The target is small ribosomal subunit protein bS6m, from Saccharomycetales.

Target sequence: MLYELVAIARVTNPSVVTTEAKAVASTIGKLIIQNRGVVRQIKSIRVGNLPKVMTKDQEQHFQGCKFMMLFDSSTGVQSEILRTLKADPRVIRSMITKVTDKRLAAESSLDKSSK

Starting nanobody sequence: QVQLQESGGGLVQAGGSLRLSCTTSGFTFSVYVDSWFRQAPGEEREFVGAIFWSDGETDYADSVKGRFTISRDNAKNTFYLQMNSLKTEDTAVYYCARLAELSPDYMGTVWGQGTQVTVSS

This is the structural model for those sequences.
Amino acid sequence: MLYELVAIARVTNPSVVTTEAKAVASTIGKLIIQNRGVVRQIKSIRVGNLPKVMTKDQEQHFQGCKFMMLFDSSTGVQSEILRTLKADPRVIRSMITKVTDKRLAAESSLDKSSK
Amino acid sequence: QVQLQESGGGLVQAGGSLRLSCTTSGFTFSVYVDSWFRQAPGEEREFVGAIFWSDGETDYADSVKGRFTISRDNAKNTFYLQMNSLKTEDTAVYYCARLAELSPDYMGTVWGQGTQVTVSS
């Protein structure tokens, strides 16, 4: 099944705003691949000051790195990914949705890239 | 304009060995994972194995564990699939794939065109 993950990673060093987002994406990407999934895309959406202060685990965050991952996995693996994201202190916010857009699924399919 | 090209496929006897190469061209910022897949006629694509660039950790499908090994040569922009103790069930088109940073804000998977491996009894 095709899923879209959207997450906001914290920024602890303003000089290197994507470092923790990349570390989170690497952790999740490894989990996907080790469970026979495919990571199709990882894309940065927005980096900088949050539109409002966000709290996670009683800690306030003023900056963040919002990113997305598009991936194929089983429903069970998707649920474990979300649990991992919610437990990760580097992740301020996270959401996974099933992709039902046939155009997006077709554009990213292996069959199209194997020509 | 990142491209991957497989080479080293061919006909080999069962029990034999073969090494596939995946040569990459074009610019990438960083590479995350290199992987191999295969597809036999009338079958779905099957994961074979992957190597993670950050730590060199490898992962393999159960059907090839102990027989296949992924390696890389960063200086040559090439990664390999060493296939030992080949079986007729390993007959397939083999594809390499790379998940890499293609622009500063985007990572994507790029696929090779495939190379045929035929294992005869």

All structures and binding outcomes here are computed predictions, not laboratory measurements.

## Mutant 1: F52Y

What does F52Y do in the binder's CDR2? Computed binding drops sharply. F52 lies against target K30, I33 and Q34, whereas the tyrosine mutant cannot be placed reliably. The added hydroxyl may be hard to accommodate in a snug, largely nonpolar contact.

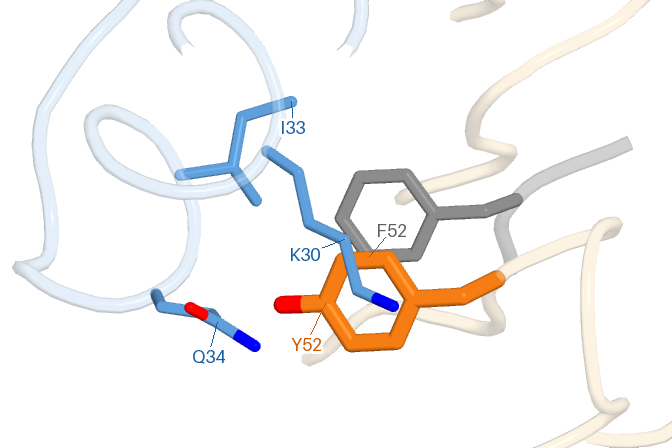
F52Y beside target K30, I33 and Q34, with the old side chain gray, the new one orange and target residues blue. Here and below, any dashes link polar atoms that lie close in one sampled model; the discussion ignores those that don't recur across predictions.

## Mutant 2: T109R

How does T109R fare in CDR3? It underperforms the starting design badly in silico. Binder T109 hydrogen-bonds to the backbone of target V39 and pairs backbone to backbone with R40. The mutant has no dependable pose, perhaps because arginine is too long for such a close approach.

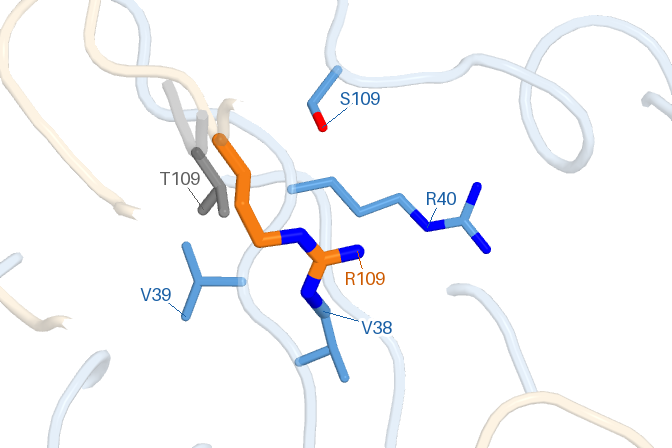
T109R near target V38, V39 and R40.

## Mutant 3: Y32H and E101D

What happens when Y32H accompanies E101D? Computed binding goes far down. Binder Y32, in CDR1, rests against target S26, and binder E101, in CDR3, forms a salt bridge with target K22. Both replacements are shorter, but without a trustworthy pose the loss cannot be traced to either.

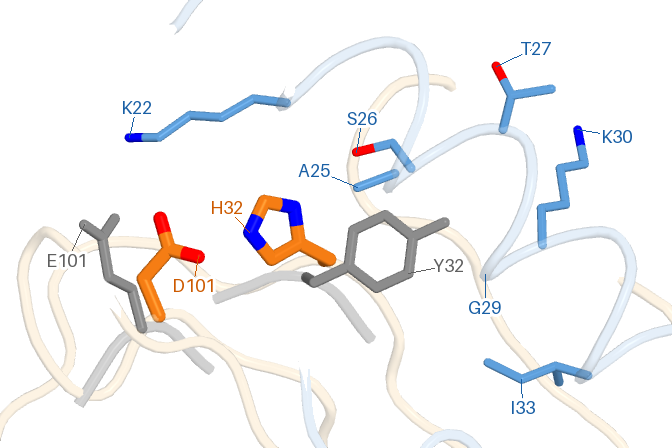
Y32H and E101D near target K22, S26 and K30.

## Mutant 4: V33F and Y106Q

How do V33F and Y106Q compare with the incumbent? The pair underperforms in silico. Binder V33 touches target I33, and binder Y106 lies along target Q41 and K43. The mutant's placement is uncertain; crowding in CDR1 or the loss of a CDR3 ring could be responsible.

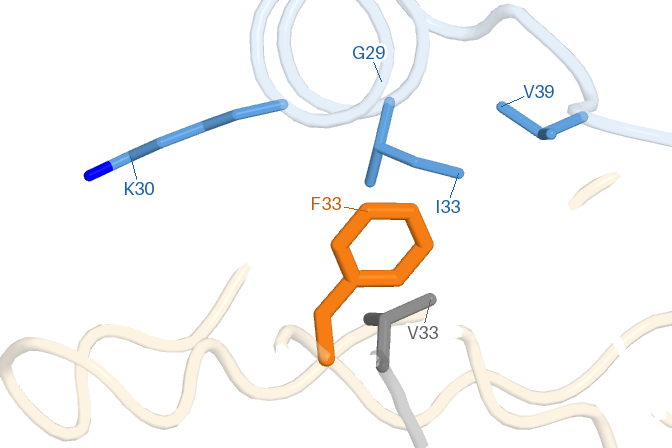
V33F near target K30, I33 and V39.

## Mutant 5: Y32S and L99Y

What comes of pairing Y32S with L99Y? Computed binding falls steeply. Serine removes the ring beside target S26, while tyrosine enlarges the CDR3 side chain that meets target V39. Either could spoil the fit, and no reliable pose emerges to tell them apart.

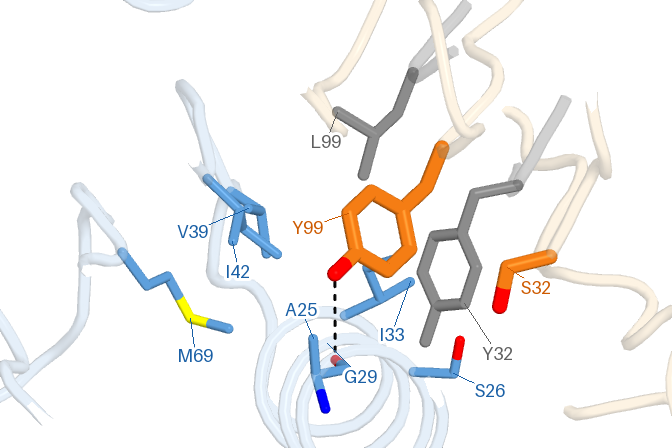
L99Y and Y32S near target S26, V39 and I42.

## Mutant 6: F52A and D105E

Where do F52A and D105E take the design? It lands far below the incumbent in silico. Alanine deletes the ring covering target K30, I33 and Q34. Binder D105 bonds to target S44 through its backbone, which glutamate shares, so the missing ring is the likelier cause, though the mutant's pose is unresolved.

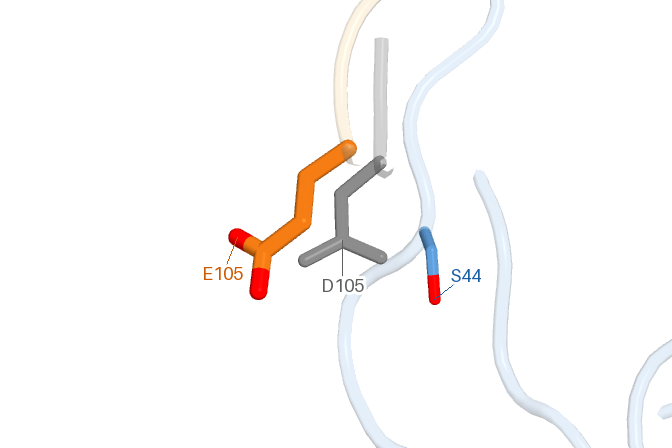
D105E beside target S44, laid onto the earlier design's pose.

## Mutant 7: V33L and D105S

What is the effect of V33L with D105S? There is a large fall in computed binding. Leucine is longer than the valine beside target I33, and serine is smaller than the aspartate beside target S44. Limited room at binder position 33 would fit both this and V33F, but neither swap is isolated or yields a credible pose.

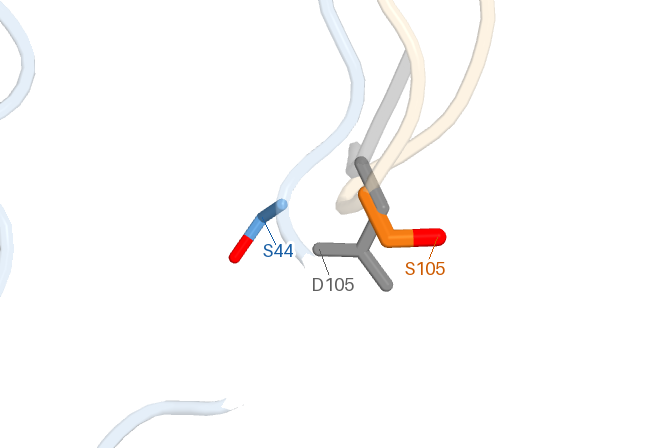
D105S beside target S44.

## Mutant 8: F52W and M107A

How does the binder respond to F52W and M107A? It underperforms by a wide margin in silico and has no settled placement. Tryptophan may overfill the site at target K30, I33 and Q34. Alanine could keep binder M107's backbone bond to target I42, but would offer that residue little hydrophobic surface.

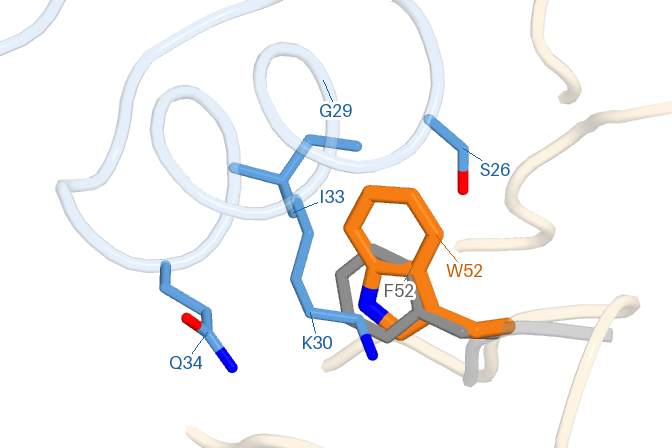
F52W near target K30, I33 and Q34, overlaid on the earlier design's pose.

## Mutant 9: L99H

What does L99H do alone? It sends computed binding far down. Binder L99 makes a hydrophobic contact with target V39, and the mutant cannot be positioned with confidence. A polar ring probably suits this spot poorly, which would also fit the mutant carrying L99Y.

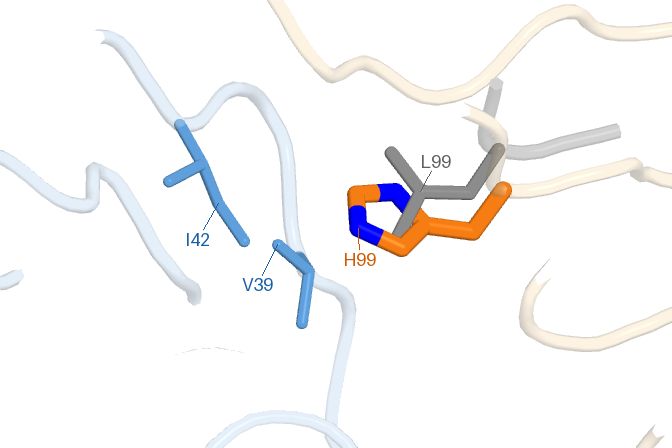
L99H near target V39 and I42.

## Mutant 10: F52K and T109E

What follows from the charged swaps F52K and T109E? The mutant underperforms heavily in silico, with no clear pose. Lysine replaces a ring with positive charge near target K30, and glutamate brings negative charge toward the backbone of target V39. Either could be costly, and the starting design remains the incumbent.

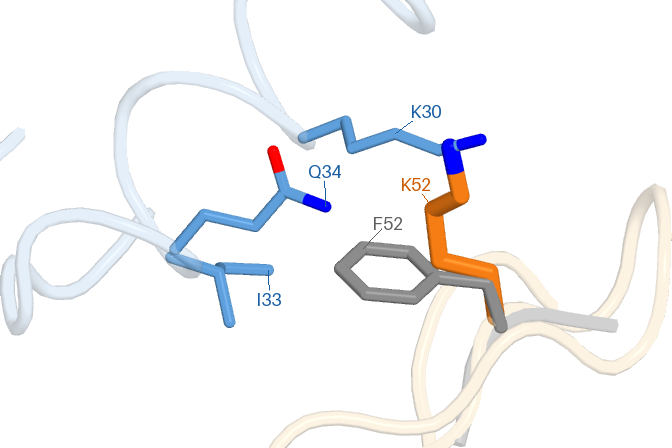
F52K near target K30, I33 and Q34, set onto the earlier design's pose.

## Mutant 11: D105Y

How does D105Y affect the design? Computed binding stays about level, and the swap is not kept. Like aspartate, tyrosine rests against target S44 and pairs with its backbone. This CDR3 contact seems to depend mainly on the main chain, which suggests that the partners of D105E and D105S caused those earlier losses.

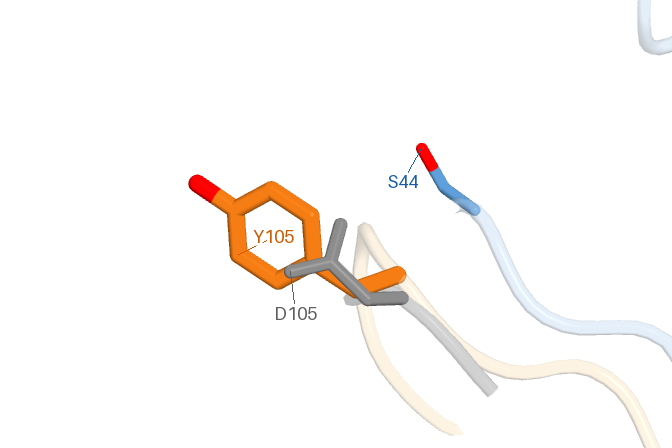
D105Y beside target S44.

## Mutant 12: G108R

What happens with G108R in CDR3? Computed binding goes up greatly, and this mutant becomes the incumbent. Glycine only grazes target R40, whereas arginine lies against target Q41. The long side chain plausibly adds contact surface along the target strand that its neighbors already hold by backbone bonds.

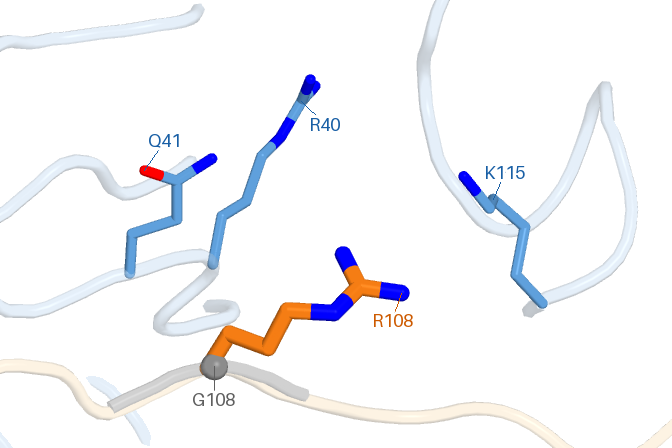
G108R near target R40, Q41 and K115.

## Mutant 13: Y32R and Y106F

What do Y32R and Y106F do on top of G108R? The mutant outperforms the incumbent in silico, and both swaps are carried forward. Binder Y32 by now only brushes target S26, while arginine hydrogen-bonds to it. Binder F106 keeps the contacts with target Q41 and K43, so the hydroxyl appears dispensable. Elsewhere, binder E101 loses its salt bridge to target K22. Neither swap can be credited separately.

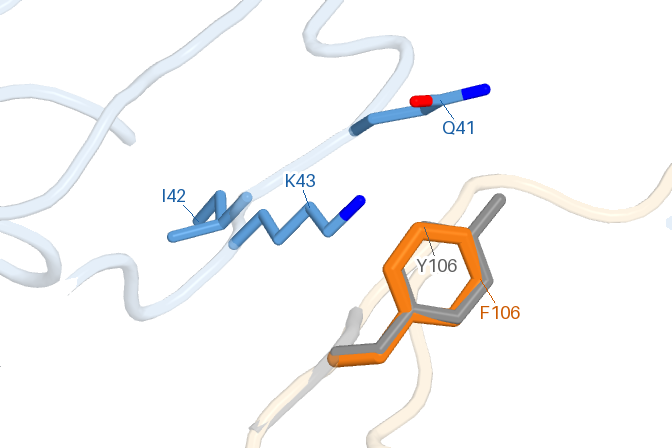
Y106F near target Q41, I42 and K43.

## Mutant 14: F106H and R108Y

How do F106H and R108Y fare together? Computed binding goes down. Histidine stays against target K43 and now hydrogen-bonds to Q41, tyrosine takes over arginine's contact with target Q41, and binder D105 gains a salt bridge to target K22. These contacts do not explain the decline.

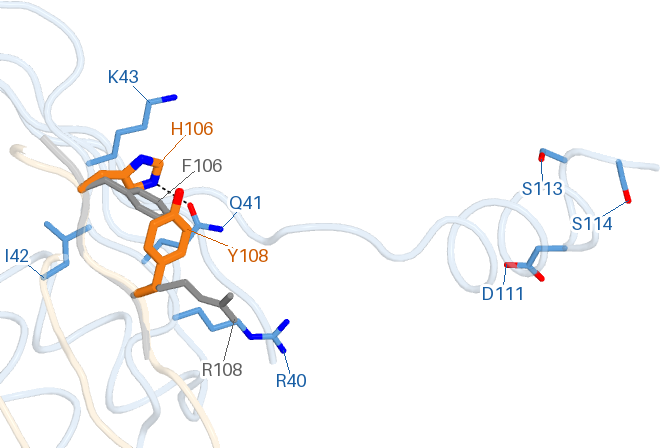
F106H and R108Y near target R40, Q41 and K43.

## Mutant 15: S54D

What does S54D change in CDR2? The mutant roughly ties the incumbent in silico and is set aside. Serine has no lasting target contact, while aspartate forms a salt bridge with target K30. Binder R32 loses its hydrogen bond to target S26, however, which may offset any gain.

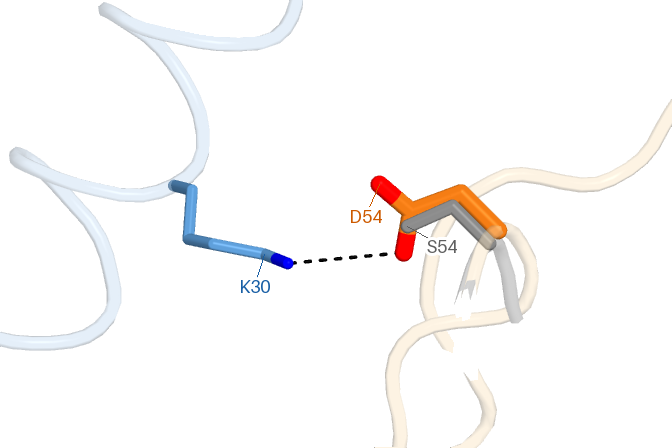
S54D beside target K30.

## Mutant 16: A100I

Where does A100I leave computed binding? It is essentially unchanged, so alanine stays. Neither residue touches the target consistently from this CDR3 position, and the extra hydrophobic bulk presumably finds no partner.

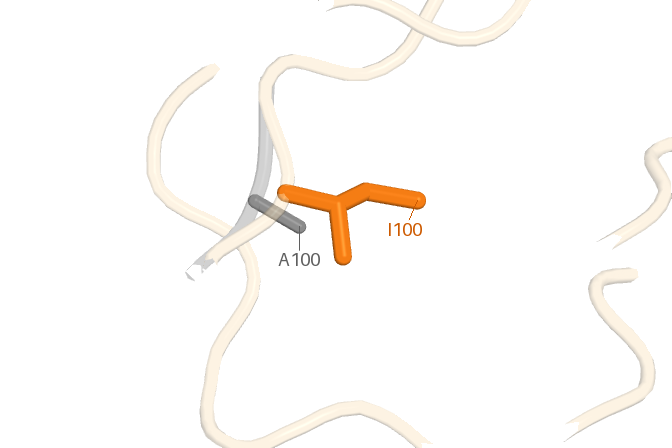
A100I, with no target residue close enough to draw.

## Mutant 17: E101K

What results from the charge reversal E101K? Computed binding holds about steady, and the incumbent stands. Binder E101 only skims target K22 at this stage, and lysine puts a like charge nearby. Repulsion may matter little between flexible side chains so loosely engaged.

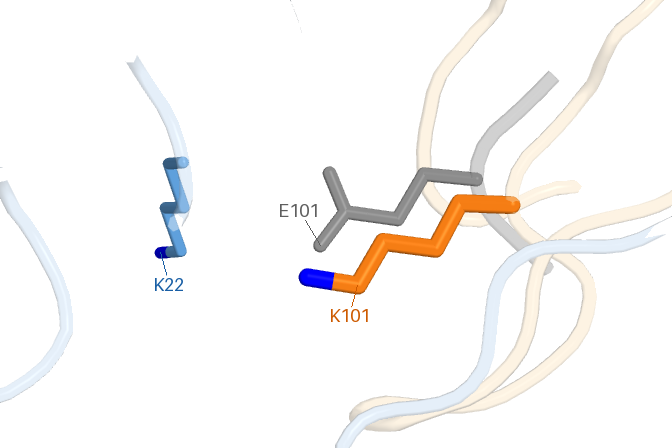
E101K beside target K22.

## Mutant 18: R32H and D55Y

How does R32H perform alongside D55Y? The pair underperforms severely in silico. The hydrogen bond from binder R32 to target S26 and the salt bridge from binder D55 to target K30 both vanish, and neither replacement finds a stable contact. Histidine probably lacks the reach, and tyrosine lacks the charge. A new contact between binder W111 and target L110 does not compensate.

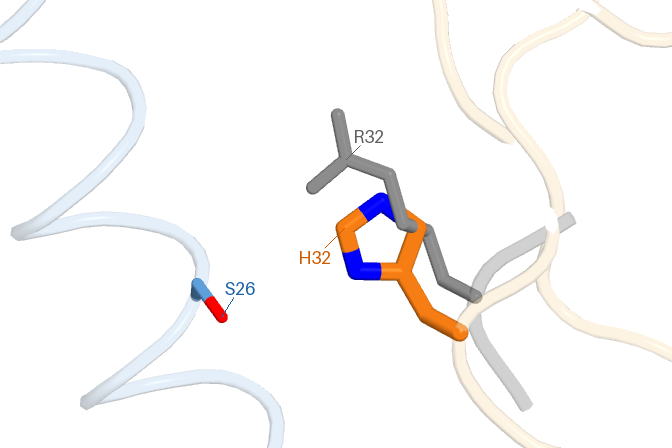
R32H beside target S26.

## Mutant 19: F52V

What is the effect of F52V? Computed binding plunges. Phenylalanine spans target K30, I33 and Q34, but valine reaches only K30. Together with the other swaps here, this suggests that the site calls for phenylalanine's size and shape as well as its hydrophobicity.

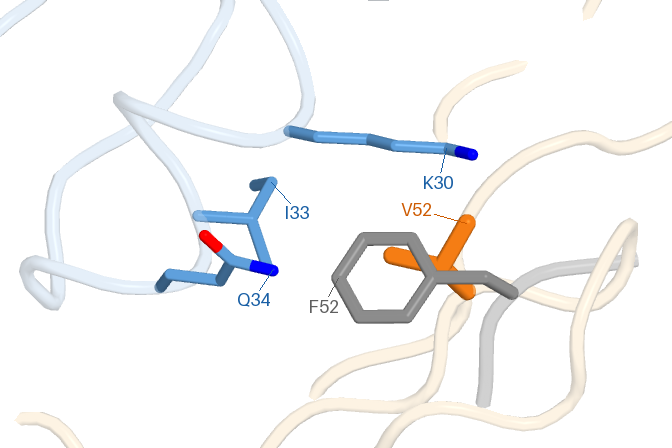
F52V near target K30, I33 and Q34.

## What the predictions favor

The best design is mutant 13, which carries Y32R, Y106F and G108R. It far outperforms the start in silico, and its interface is predicted with confidence.

Final sequence: QVQLQESGGGLVQAGGSLRLSCTTSGFTFSVRVDSWFRQAPGEEREFVGAIFWSDGETDYADSVKGRFTISRDNAKNTFYLQMNSLKTEDTAVYYCARLAELSPDFMRTVWGQGTQVTVSS

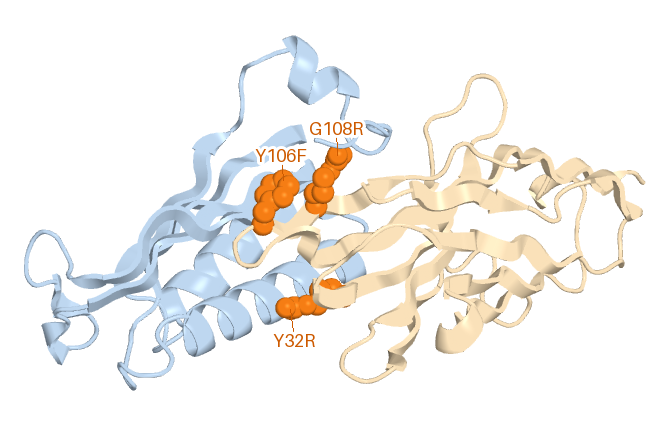
The final complex, with the target pale blue, the binder pale orange and the side chains changed from the start as orange spheres.

Against the target helix bearing K30, I33 and Q34, the predictions favor phenylalanine at binder position 52 and, less certainly, a compact valine at 33. Polar partners surround them: binder D55 and E57 pair with target K30, binder D59 with target R36, and binder R32 with target S26.

Along the target strand from V39 to S44, they favor a CDR3 that makes backbone bonds through positions 105, 107 and 109. The preferred binder side chains are leucine at 99, threonine at 109 and arginine at 108, the clearest single gain. Phenylalanine at 106 and methionine at 107 are supported only by paired swaps. Binder framework residues F37, R45, F47 and W111 add contacts but are untested.

The predictions disfavor resizing binder F52 or adding polarity to it, placing a polar ring at 99, introducing a long charged side chain at 109, and giving up R32 and D55 together. The single swaps at binder positions 54, 100, 101 and 105 make little difference, and an added salt bridge does not by itself ensure higher computed binding.